Designing a nanobody against a DUF1033 protein

A loop tryptophan is the most distinctive residue of this site on a DUF1033 domain-containing protein from Bacilli. Other aromatic rings and several acidic side chains keep it company, and a nanobody (VHH) is modelled against them.

Target sequence: MFKIIYMKADYEPWWQFDGWQDYIVSIEEFEAEEVFENALAEKLGQFRKKFPYENIKNQKYYAFWTHEEREYCEACEDDAQIYHGIIIEKE

Starting nanobody: EVQLVESGGGLVQPGGSLTLSCAASGFTFSDYDMAWYRQAPGKKRELVAYIDSDGSANYMKSVKGRFTISRDNAKNSVYLQMNSLRAEDTAVYYCAALNFDIDLKYWGQGTLVTVSS

Predicted starting complex, target first:
């Protein structure tokens, strides 16, 4: 079983503050590794066309962003950077 | 050998302030992401704040606007300024050095913060 988890938060997906699951946008599941690898390559290609900035940790966590996508954080009294996170899970 | 040594914990009244410090040695400090975790009695250890190697920081929801994390790469140190402290902030606070590329995490011994009247 392979999963591609897409989340949006004001932190990269490897930090996983308590409650990070509330920011999941979608989960895609695959039984076959080849189907998973093709789906992942397609999703990463789409994100790379859309977002100029990217970071990758341990071939498991991907963060994509653009500096223009920010949301006001009232507690911070400032804008917070929004990250599009991809998490790979293999069971 | 890697060492992380926390200091600055203590007893403080609600609404008070404390500054925690963490001195690091045994690794290239500027290459690591740094974080503060805390563990209250009977609870799981939780991420409080992080500051990555590029200086970007973020915080758990309940401490945003009250806590500030910073780092000084010249002193191999990371700090947590805690303002407007509440009883719920009572915990042992742990410094962590993180390398997510190899799933590596180093921990300090912890420093106790007690917020009580």
């Amino acid at each position: 079983m392979f999963k591609i988890i897409y989340m949006k938060a004001d932190y990269e997906p490897w930090w996983q503050f308590d409650g990070w699951q509330d920011y999941i946008v979608s989960i895609e599941e695959f039984e076959a590794e080849e189907v998973f690898e093709n789906a992942l390559a397609e999703k990463l290609g789409q994100f790379r066309k859309k977002f100029p900035y990217e970071n990758i940790k341990n071939q498991k966590y991907y963060a994509f962003w653009t500096h223009e996508e920010r949301e006001y954080c009232e507690a911070c009294e400032d804008d917070a950077q929004i990250y599009h996170g991809i998490i790979i899970e293999k069971e | 050998e890697v060492q992380l040594v926390e200091s600055g914990g203590g007893l403080v009244q609600p609404g008070g302030s404390l500054t925690l410090s963490c001195a690091a040695s045994g690794f290239t400090f500027s290459d690591y992401d740094m974080a503060w975790y805390r563990q209250a009695p009977g609870k799981k250890r939780e991420l409080v704040a992080y500051i990555d190697s590029d200086g970007s920081a973020n915080y758990m929801k309940s401490v945003k606007g009250r806590f500030t994390i910073s780092r000084d790469n010249a002193k191999n140190s990371v700090y947590l300024q805690m303002n407007s402290l509440r009883a719920e902030d009572t915990a042992v606070y742990y410094c962590a050095a993180l390398n997510f590329d190899i799933d590596l995490k180093y921990w300090g011994q912890g420093t106790l913060v007690t917020v009580s009247s």

All structures and binding outcomes here come from computation, and none has been measured. Residues are numbered sequentially along each chain, without an antibody numbering scheme.

The tryptophan is target W15. At the start it meets binder D33 in CDR1, L47 in the framework, Y50 in CDR2, and L98 and F100 in CDR3. Nearby, target D10 hydrogen-bonds to binder N58 and forms a salt bridge with binder K64. Every replacement is in the binder, and each mutant is built from and compared with the running best.

1. Problem: What does L98F, an aromatic ring for a leucine in CDR3, do? Solution: It is predicted to weaken binding. Both side chains rest on target W15, so the ring finds no new partner, and the contacts alone do not explain the loss.

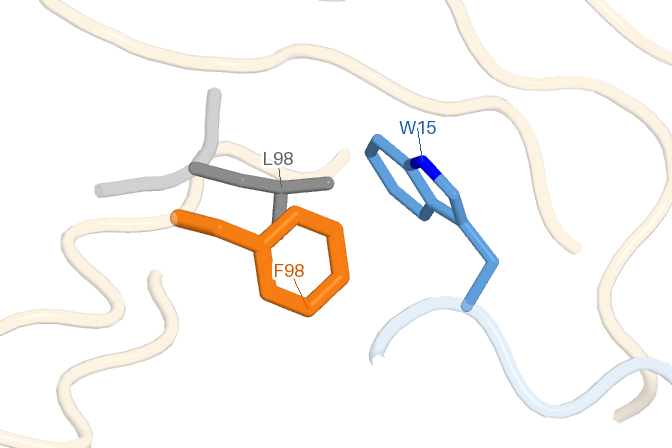
L98F beside target W15, with the old side chain gray, the new one orange and the target blue. These views use one predicted model apiece and draw its polar contacts as dashes; the description keeps to bonds found in a majority of the models.

2. Problem: How does N58H in CDR2 fare? Solution: It scores far below the running best. The asparagine hydrogen-bonds to target D10, including its backbone, and lies against target F17. The mutant cannot be placed reliably, perhaps because the larger histidine fits poorly among its present neighbours.

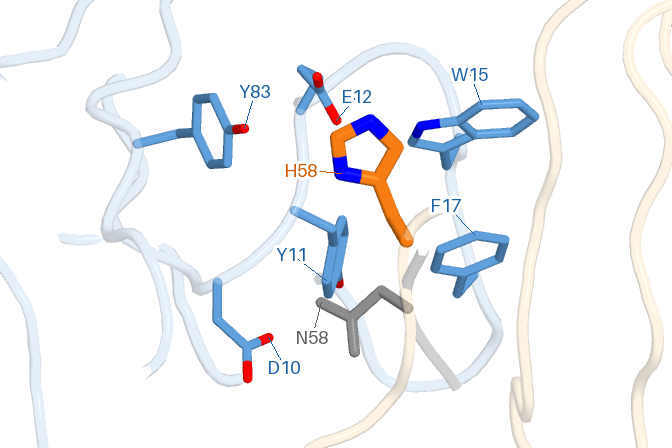
N58H with target D10, Y11, E12, W15, F17 and Y83.

3. Problem: What follows from F100D, which puts an acid in CDR3? Solution: The modelled interface deteriorates sharply. Phenylalanine covers target W14, W15 and K57, whereas the mutant has no dependable binding mode. A short, charged side chain probably cannot replace that broad nonpolar surface, even with a lysine nearby.

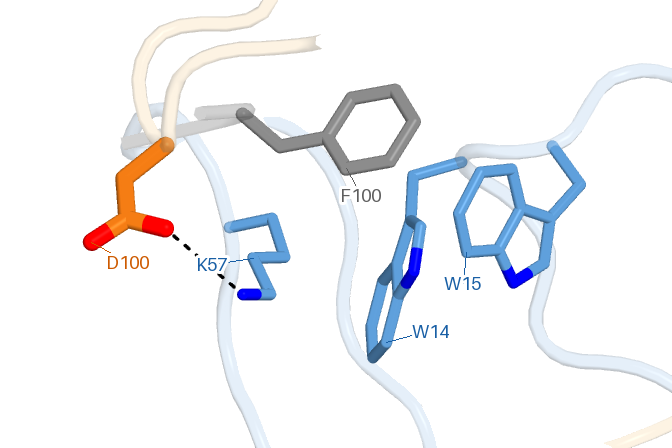
F100D with target W14, W15 and K57.

4. Problem: Does removing a hydroxyl through Y59F matter? Solution: The mutant comes out ahead in the prediction and becomes the running best. Either ring at this CDR2 position only grazes target F17, leaving the gain without an evident cause.

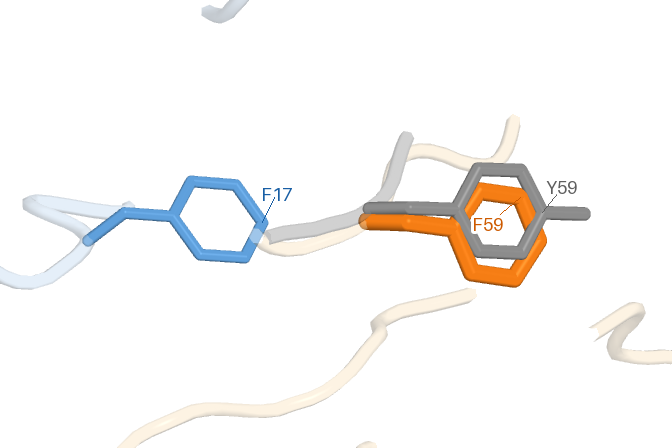
Y59F near target F17.

5. Problem: What does N58H do with binder F59 in place? Solution: It is expected to make a much weaker binder. The asparagine's hold on target D10 and F17 again gives way to an uncertain placement, so the change next door does not accommodate histidine.

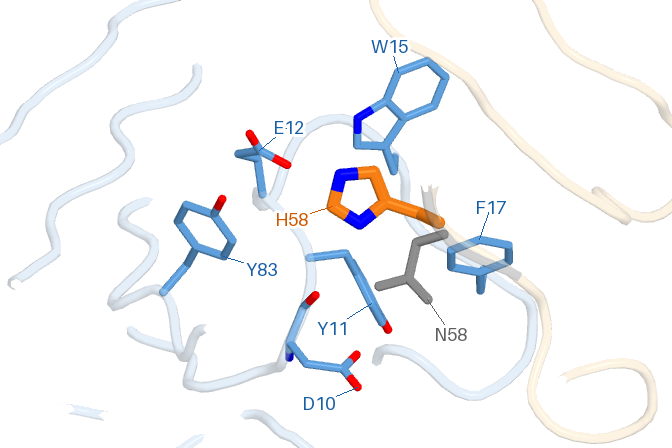
N58H laid onto the earlier design's pose, with target D10, Y11, E12, W15, F17 and Y83.

6. Problem: How does S56R, a positive charge in CDR2, affect the design? Solution: It is predicted to strengthen binding and is carried forward. Serine has no lasting partner, while arginine reaches target E12 to form a salt bridge. A long, basic side chain plausibly suits this spot, where binder D52 otherwise confronts that glutamate with a like charge.

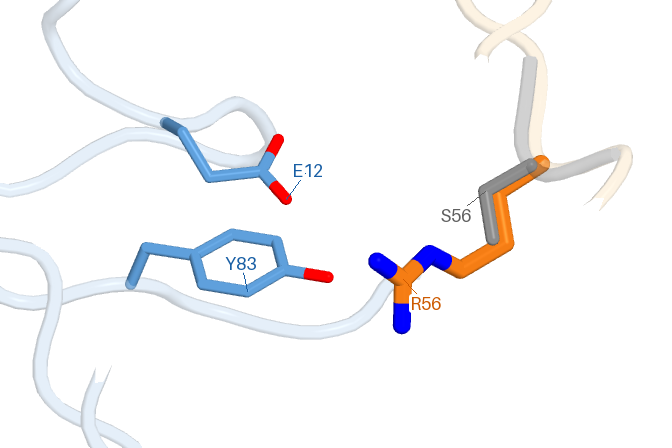
S56R with target E12 and Y83.

7. Problem: And N58H alongside binder R56 and F59? Solution: It comes out far behind in the prediction. Histidine keeps the bond to the backbone of target D10 and touches target Y11 and F17, but loses asparagine's other bond to D10. Meanwhile, binder Y50 leaves target Y11 and hydrogen-bonds to target W15, suggesting that the two binder rings compete for space.

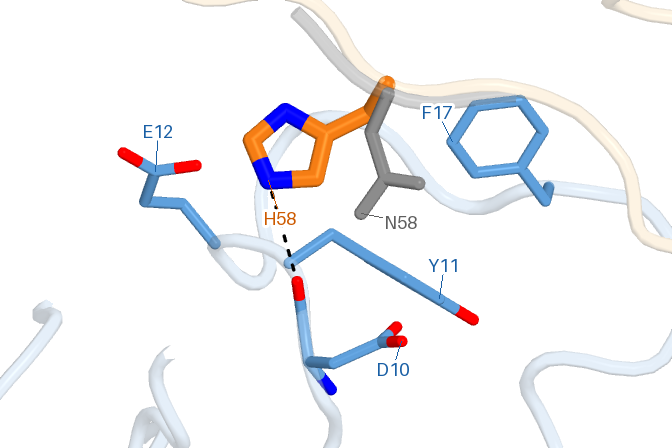
N58H with target D10, Y11, E12 and F17.

8. Problem: What comes of D33I+L98W+F100I, across CDR1 and CDR3? Solution: The mutant scores far below the running best. The original residues all touch target W15, with binder F100 also reaching target W14 and K57. No convincing complex emerges afterwards. Reshaping so much around the tryptophan may spoil the fit, though no single replacement can be blamed.

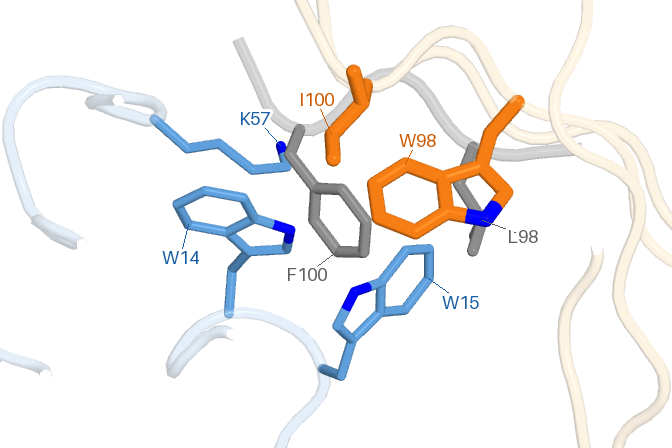
F100I and L98W with target W14, W15 and K57.

9. Problem: How does A35V+N58Y+D103E, which enlarges a residue in each CDR, turn out? Solution: It is predicted to weaken binding greatly. Beforehand, binder A35 brushes target W15, binder N58 bonds to target D10, and binder D103 hydrogen-bonds to the target's own N58. The mutant's position is too uncertain to show which change matters.

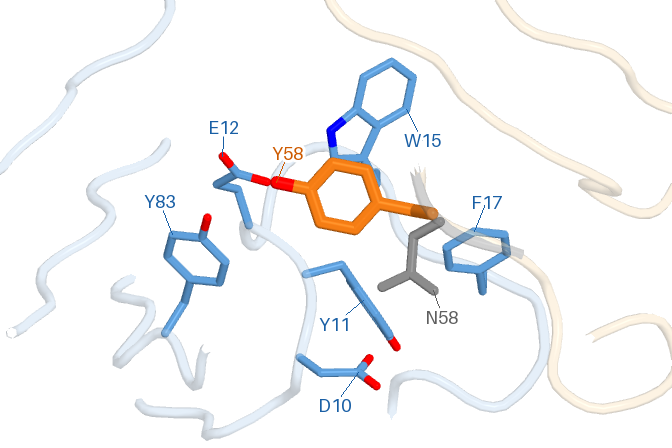
N58Y superimposed on the earlier design's pose, with target D10, Y11, E12, W15, F17 and Y83.

10. Problem: What is the effect of D33I+R56F+F59V? Solution: The modelled interface deteriorates severely, with no trustworthy arrangement of the chains. Binder D33 had rested on target W15, and phenylalanine cannot reproduce the salt bridge from binder R56 to target E12. Either change could contribute, as could the valine.

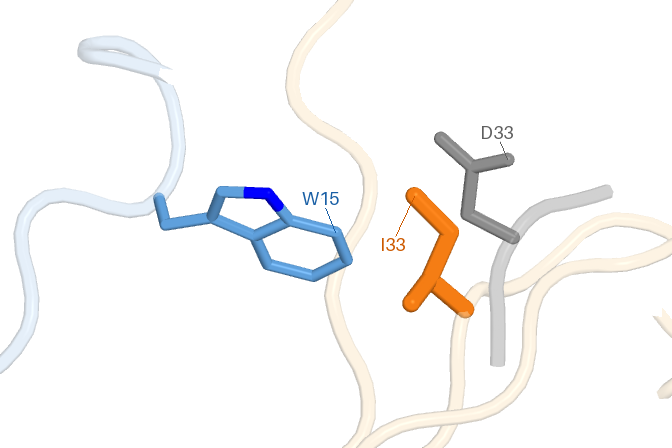
D33I beside target W15.

11. Problem: Where does L98Y leave the design? Solution: It scores below the running best. Tyrosine keeps leucine's contact with target W15, and binder D33 even gains a salt bridge to target K57. The contacts do not account for the decline, but together with L98F it suggests that leucine fits here better than a flat ring.

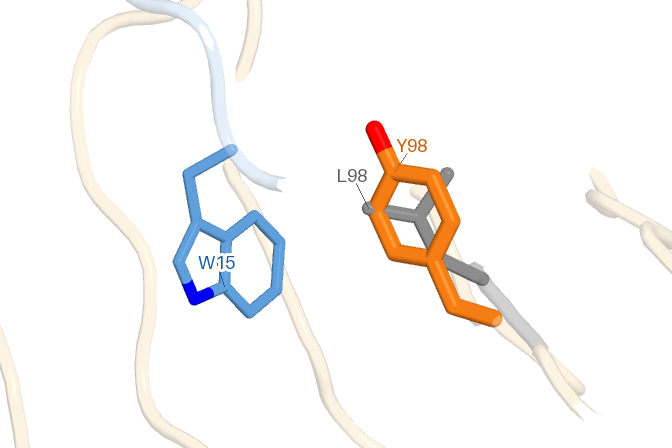
L98Y beside target W15.

12. Problem: What happens with the smaller polar side chains of D33S+Y50Q+N58S? Solution: The mutant is expected to be a weaker binder. Binder S33 and Q50 still meet target W15, but position 50 loses target Y11, F17 and its hydrogen bond to E12. Binder S58 keeps target F17 without bonding to target D10. The thinner CDR2 interface is a likely cause.

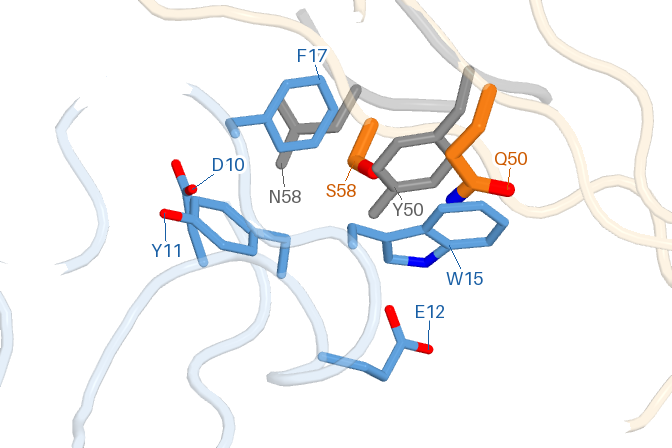
Y50Q and N58S with target D10, Y11, E12, W15 and F17.

13. Problem: Does S53T, an extra methyl group in CDR2, make a difference? Solution: The prediction is essentially unchanged, and the running best keeps serine. Neither residue engages the target consistently, which fits the neutral result.

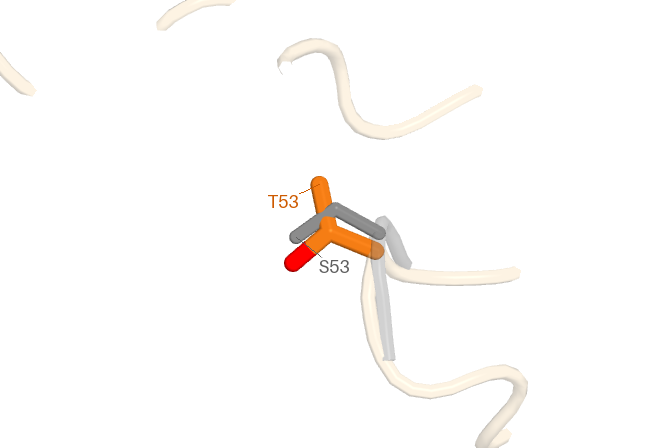
S53T, with no target residue close enough to draw.

14. Problem: How does M34L+Y50V+N58H fare? Solution: The modelled interface improves, and this mutant becomes the running best. Binder H58 keeps a bond to the backbone of target D10, adds one to E12, and nestles against Y11, W15, F17 and Y83. Binder V50 gives up target Y11 and E12 but retains W15 and F17, while binder L34 loses methionine's faint touch on W15. Binder R56 gains a hydrogen bond to target Y83, and binder K64 now meets target C76. Since histidine scores poorly whenever binder Y50 is present, the smaller valine probably makes room for it, although a role for M34L cannot be excluded.

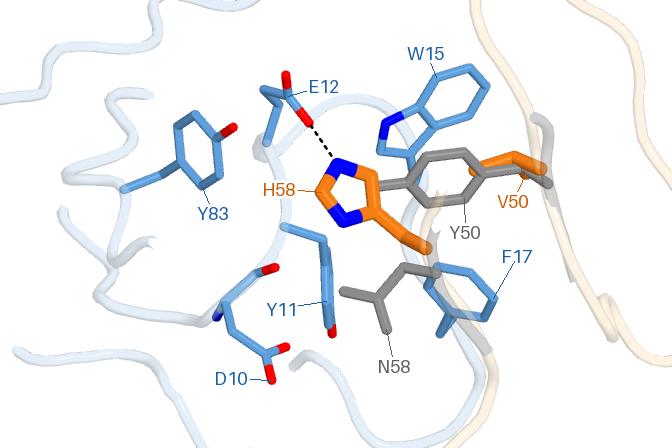
N58H and Y50V with target D10, Y11, E12, W15, F17 and Y83.

15. Problem: What if R56S+H58N+F59Y restores three starting residues? Solution: The mutant falls far behind in the prediction. Binder S56 loses target E12 and Y83, and binder N58 holds target Y11, E12 and F17 but not D10, W15 or Y83. Binder V50 also slips off target F17, and binder D103 off target N58. The remaining M34L+Y50V pair evidently cannot sustain the interface alone.

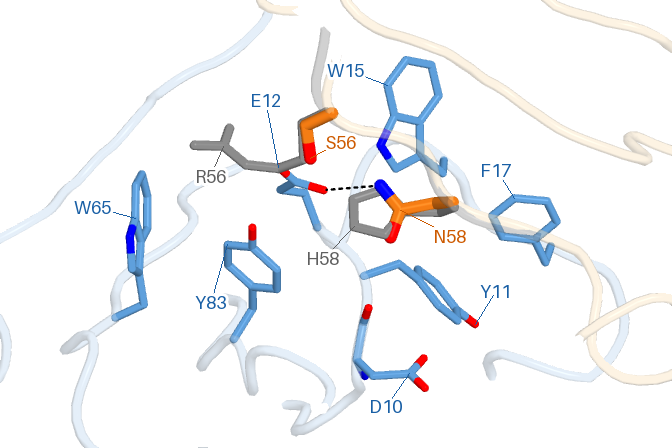
H58N and R56S with target D10, Y11, E12, W15, F17, W65 and Y83.

16. Problem: What does D33T+V50G+R56Y do? Solution: It is predicted to weaken binding. Threonine still lies on target W15, but glycine scarcely reaches that ring and loses target F17. Tyrosine makes neither of arginine's links to target E12 and Y83, and binder H58 parts from Y83 too. Lost packing and lost charge pairing may both count.

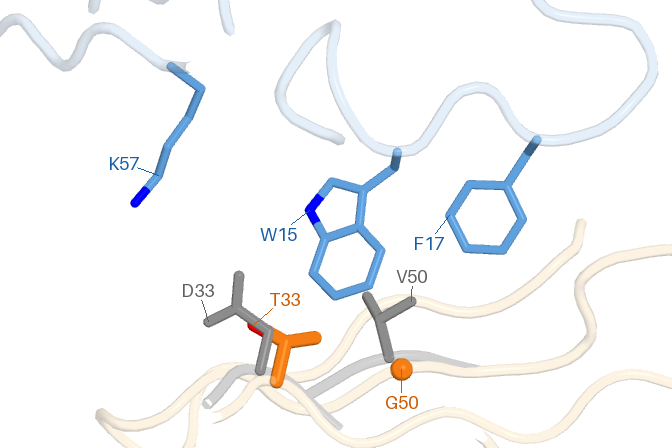
D33T and V50G with target W15, F17 and K57.

17. Problem: How does D52F, a ring for an acid in CDR2, turn out? Solution: It scores far below the running best. The aspartate leans on target W15 while sitting near the like charge of target E12. Phenylalanine would remove that repulsion, yet the mutant finds no reliable pose, possibly because the ring is too bulky.

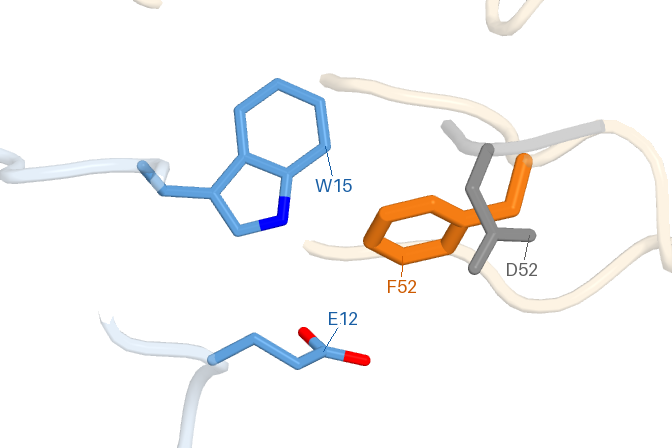
D52F with target E12 and W15.

18. Problem: What comes of exchanging rings through H58Y? Solution: The mutant is expected to be a weaker binder. Tyrosine keeps the aromatic contacts and hydrogen-bonds to target E12 and Y83, but loses the backbone of D10. Binder R56 loses both E12 and Y83, and binder D103 loses target N58. The larger ring appears to make its contacts at the arginine's expense.

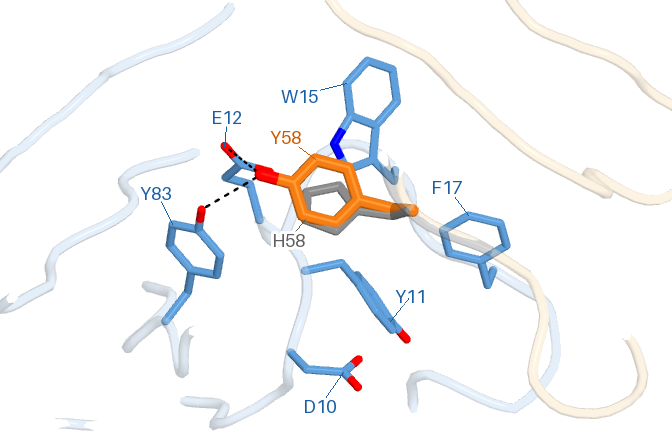
H58Y with target D10, Y11, E12, W15, F17 and Y83.

19. Problem: What is the effect of V50I+R56K+D103S? Solution: The modelled interface deteriorates. Lysine preserves arginine's links to target E12 and Y83, but isoleucine loses target F17 and serine loses target N58. Binder H58 also leaves target Y83, and binder F100 leaves target W14 and W15. These scattered losses suggest a shifted fit that cannot be assigned to one replacement.

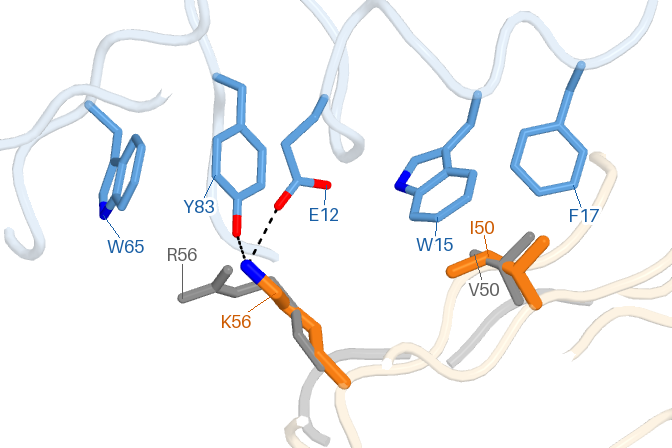
R56K and V50I with target E12, W15, F17, W65 and Y83.

The overall best is mutant 14, which carries M34L+Y50V+S56R+N58H+Y59F. It is expected to be a much stronger binder than the starting design, and its interface is modelled with confidence.

Final sequence: EVQLVESGGGLVQPGGSLTLSCAASGFTFSDYDLAWYRQAPGKKRELVAVIDSDGRAHFMKSVKGRFTISRDNAKNSVYLQMNSLRAEDTAVYYCAALNFDIDLKYWGQGTLVTVSS

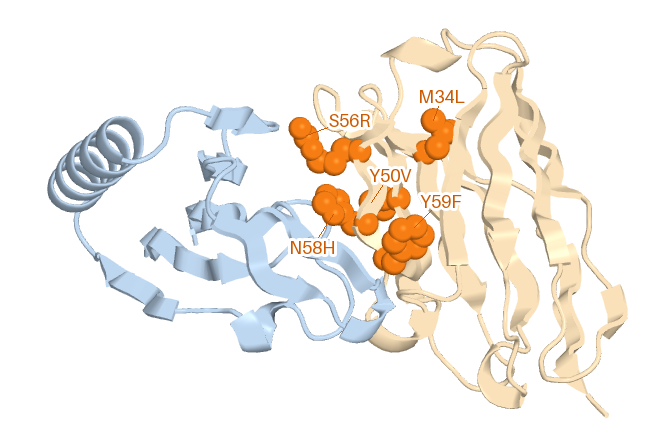
The whole final complex, with the target pale blue, the binder pale orange and side chains that differ from the start as orange spheres.

The predictions favor a binder that fits closely around target W15 and F17 while offering polar partners to target D10 and E12. In CDR2, that means a long, positive side chain at 56 and histidine at 58, paired with a compact hydrophobic residue such as valine at 50. Phenylalanine is preferred to tyrosine at 59, for unclear reasons. In CDR3, the favored design has aromatic F100 over target W14 and W15, leucine at 98, and D103 bonding to target N58. Binder D33 adds packing on target W15, and framework L47, M60 and K64 add further contacts, though none is tested alone.

The predictions argue against an acid at binder position 100, aromatic rings at 52 or 98, tyrosine at 58, and histidine at 58 while tyrosine occupies 50. Combinations that remove the positive charge at 56 also score poorly. Above all, they favor choosing positions 50, 56 and 58 together, since a side chain's value there appears to depend on its neighbours.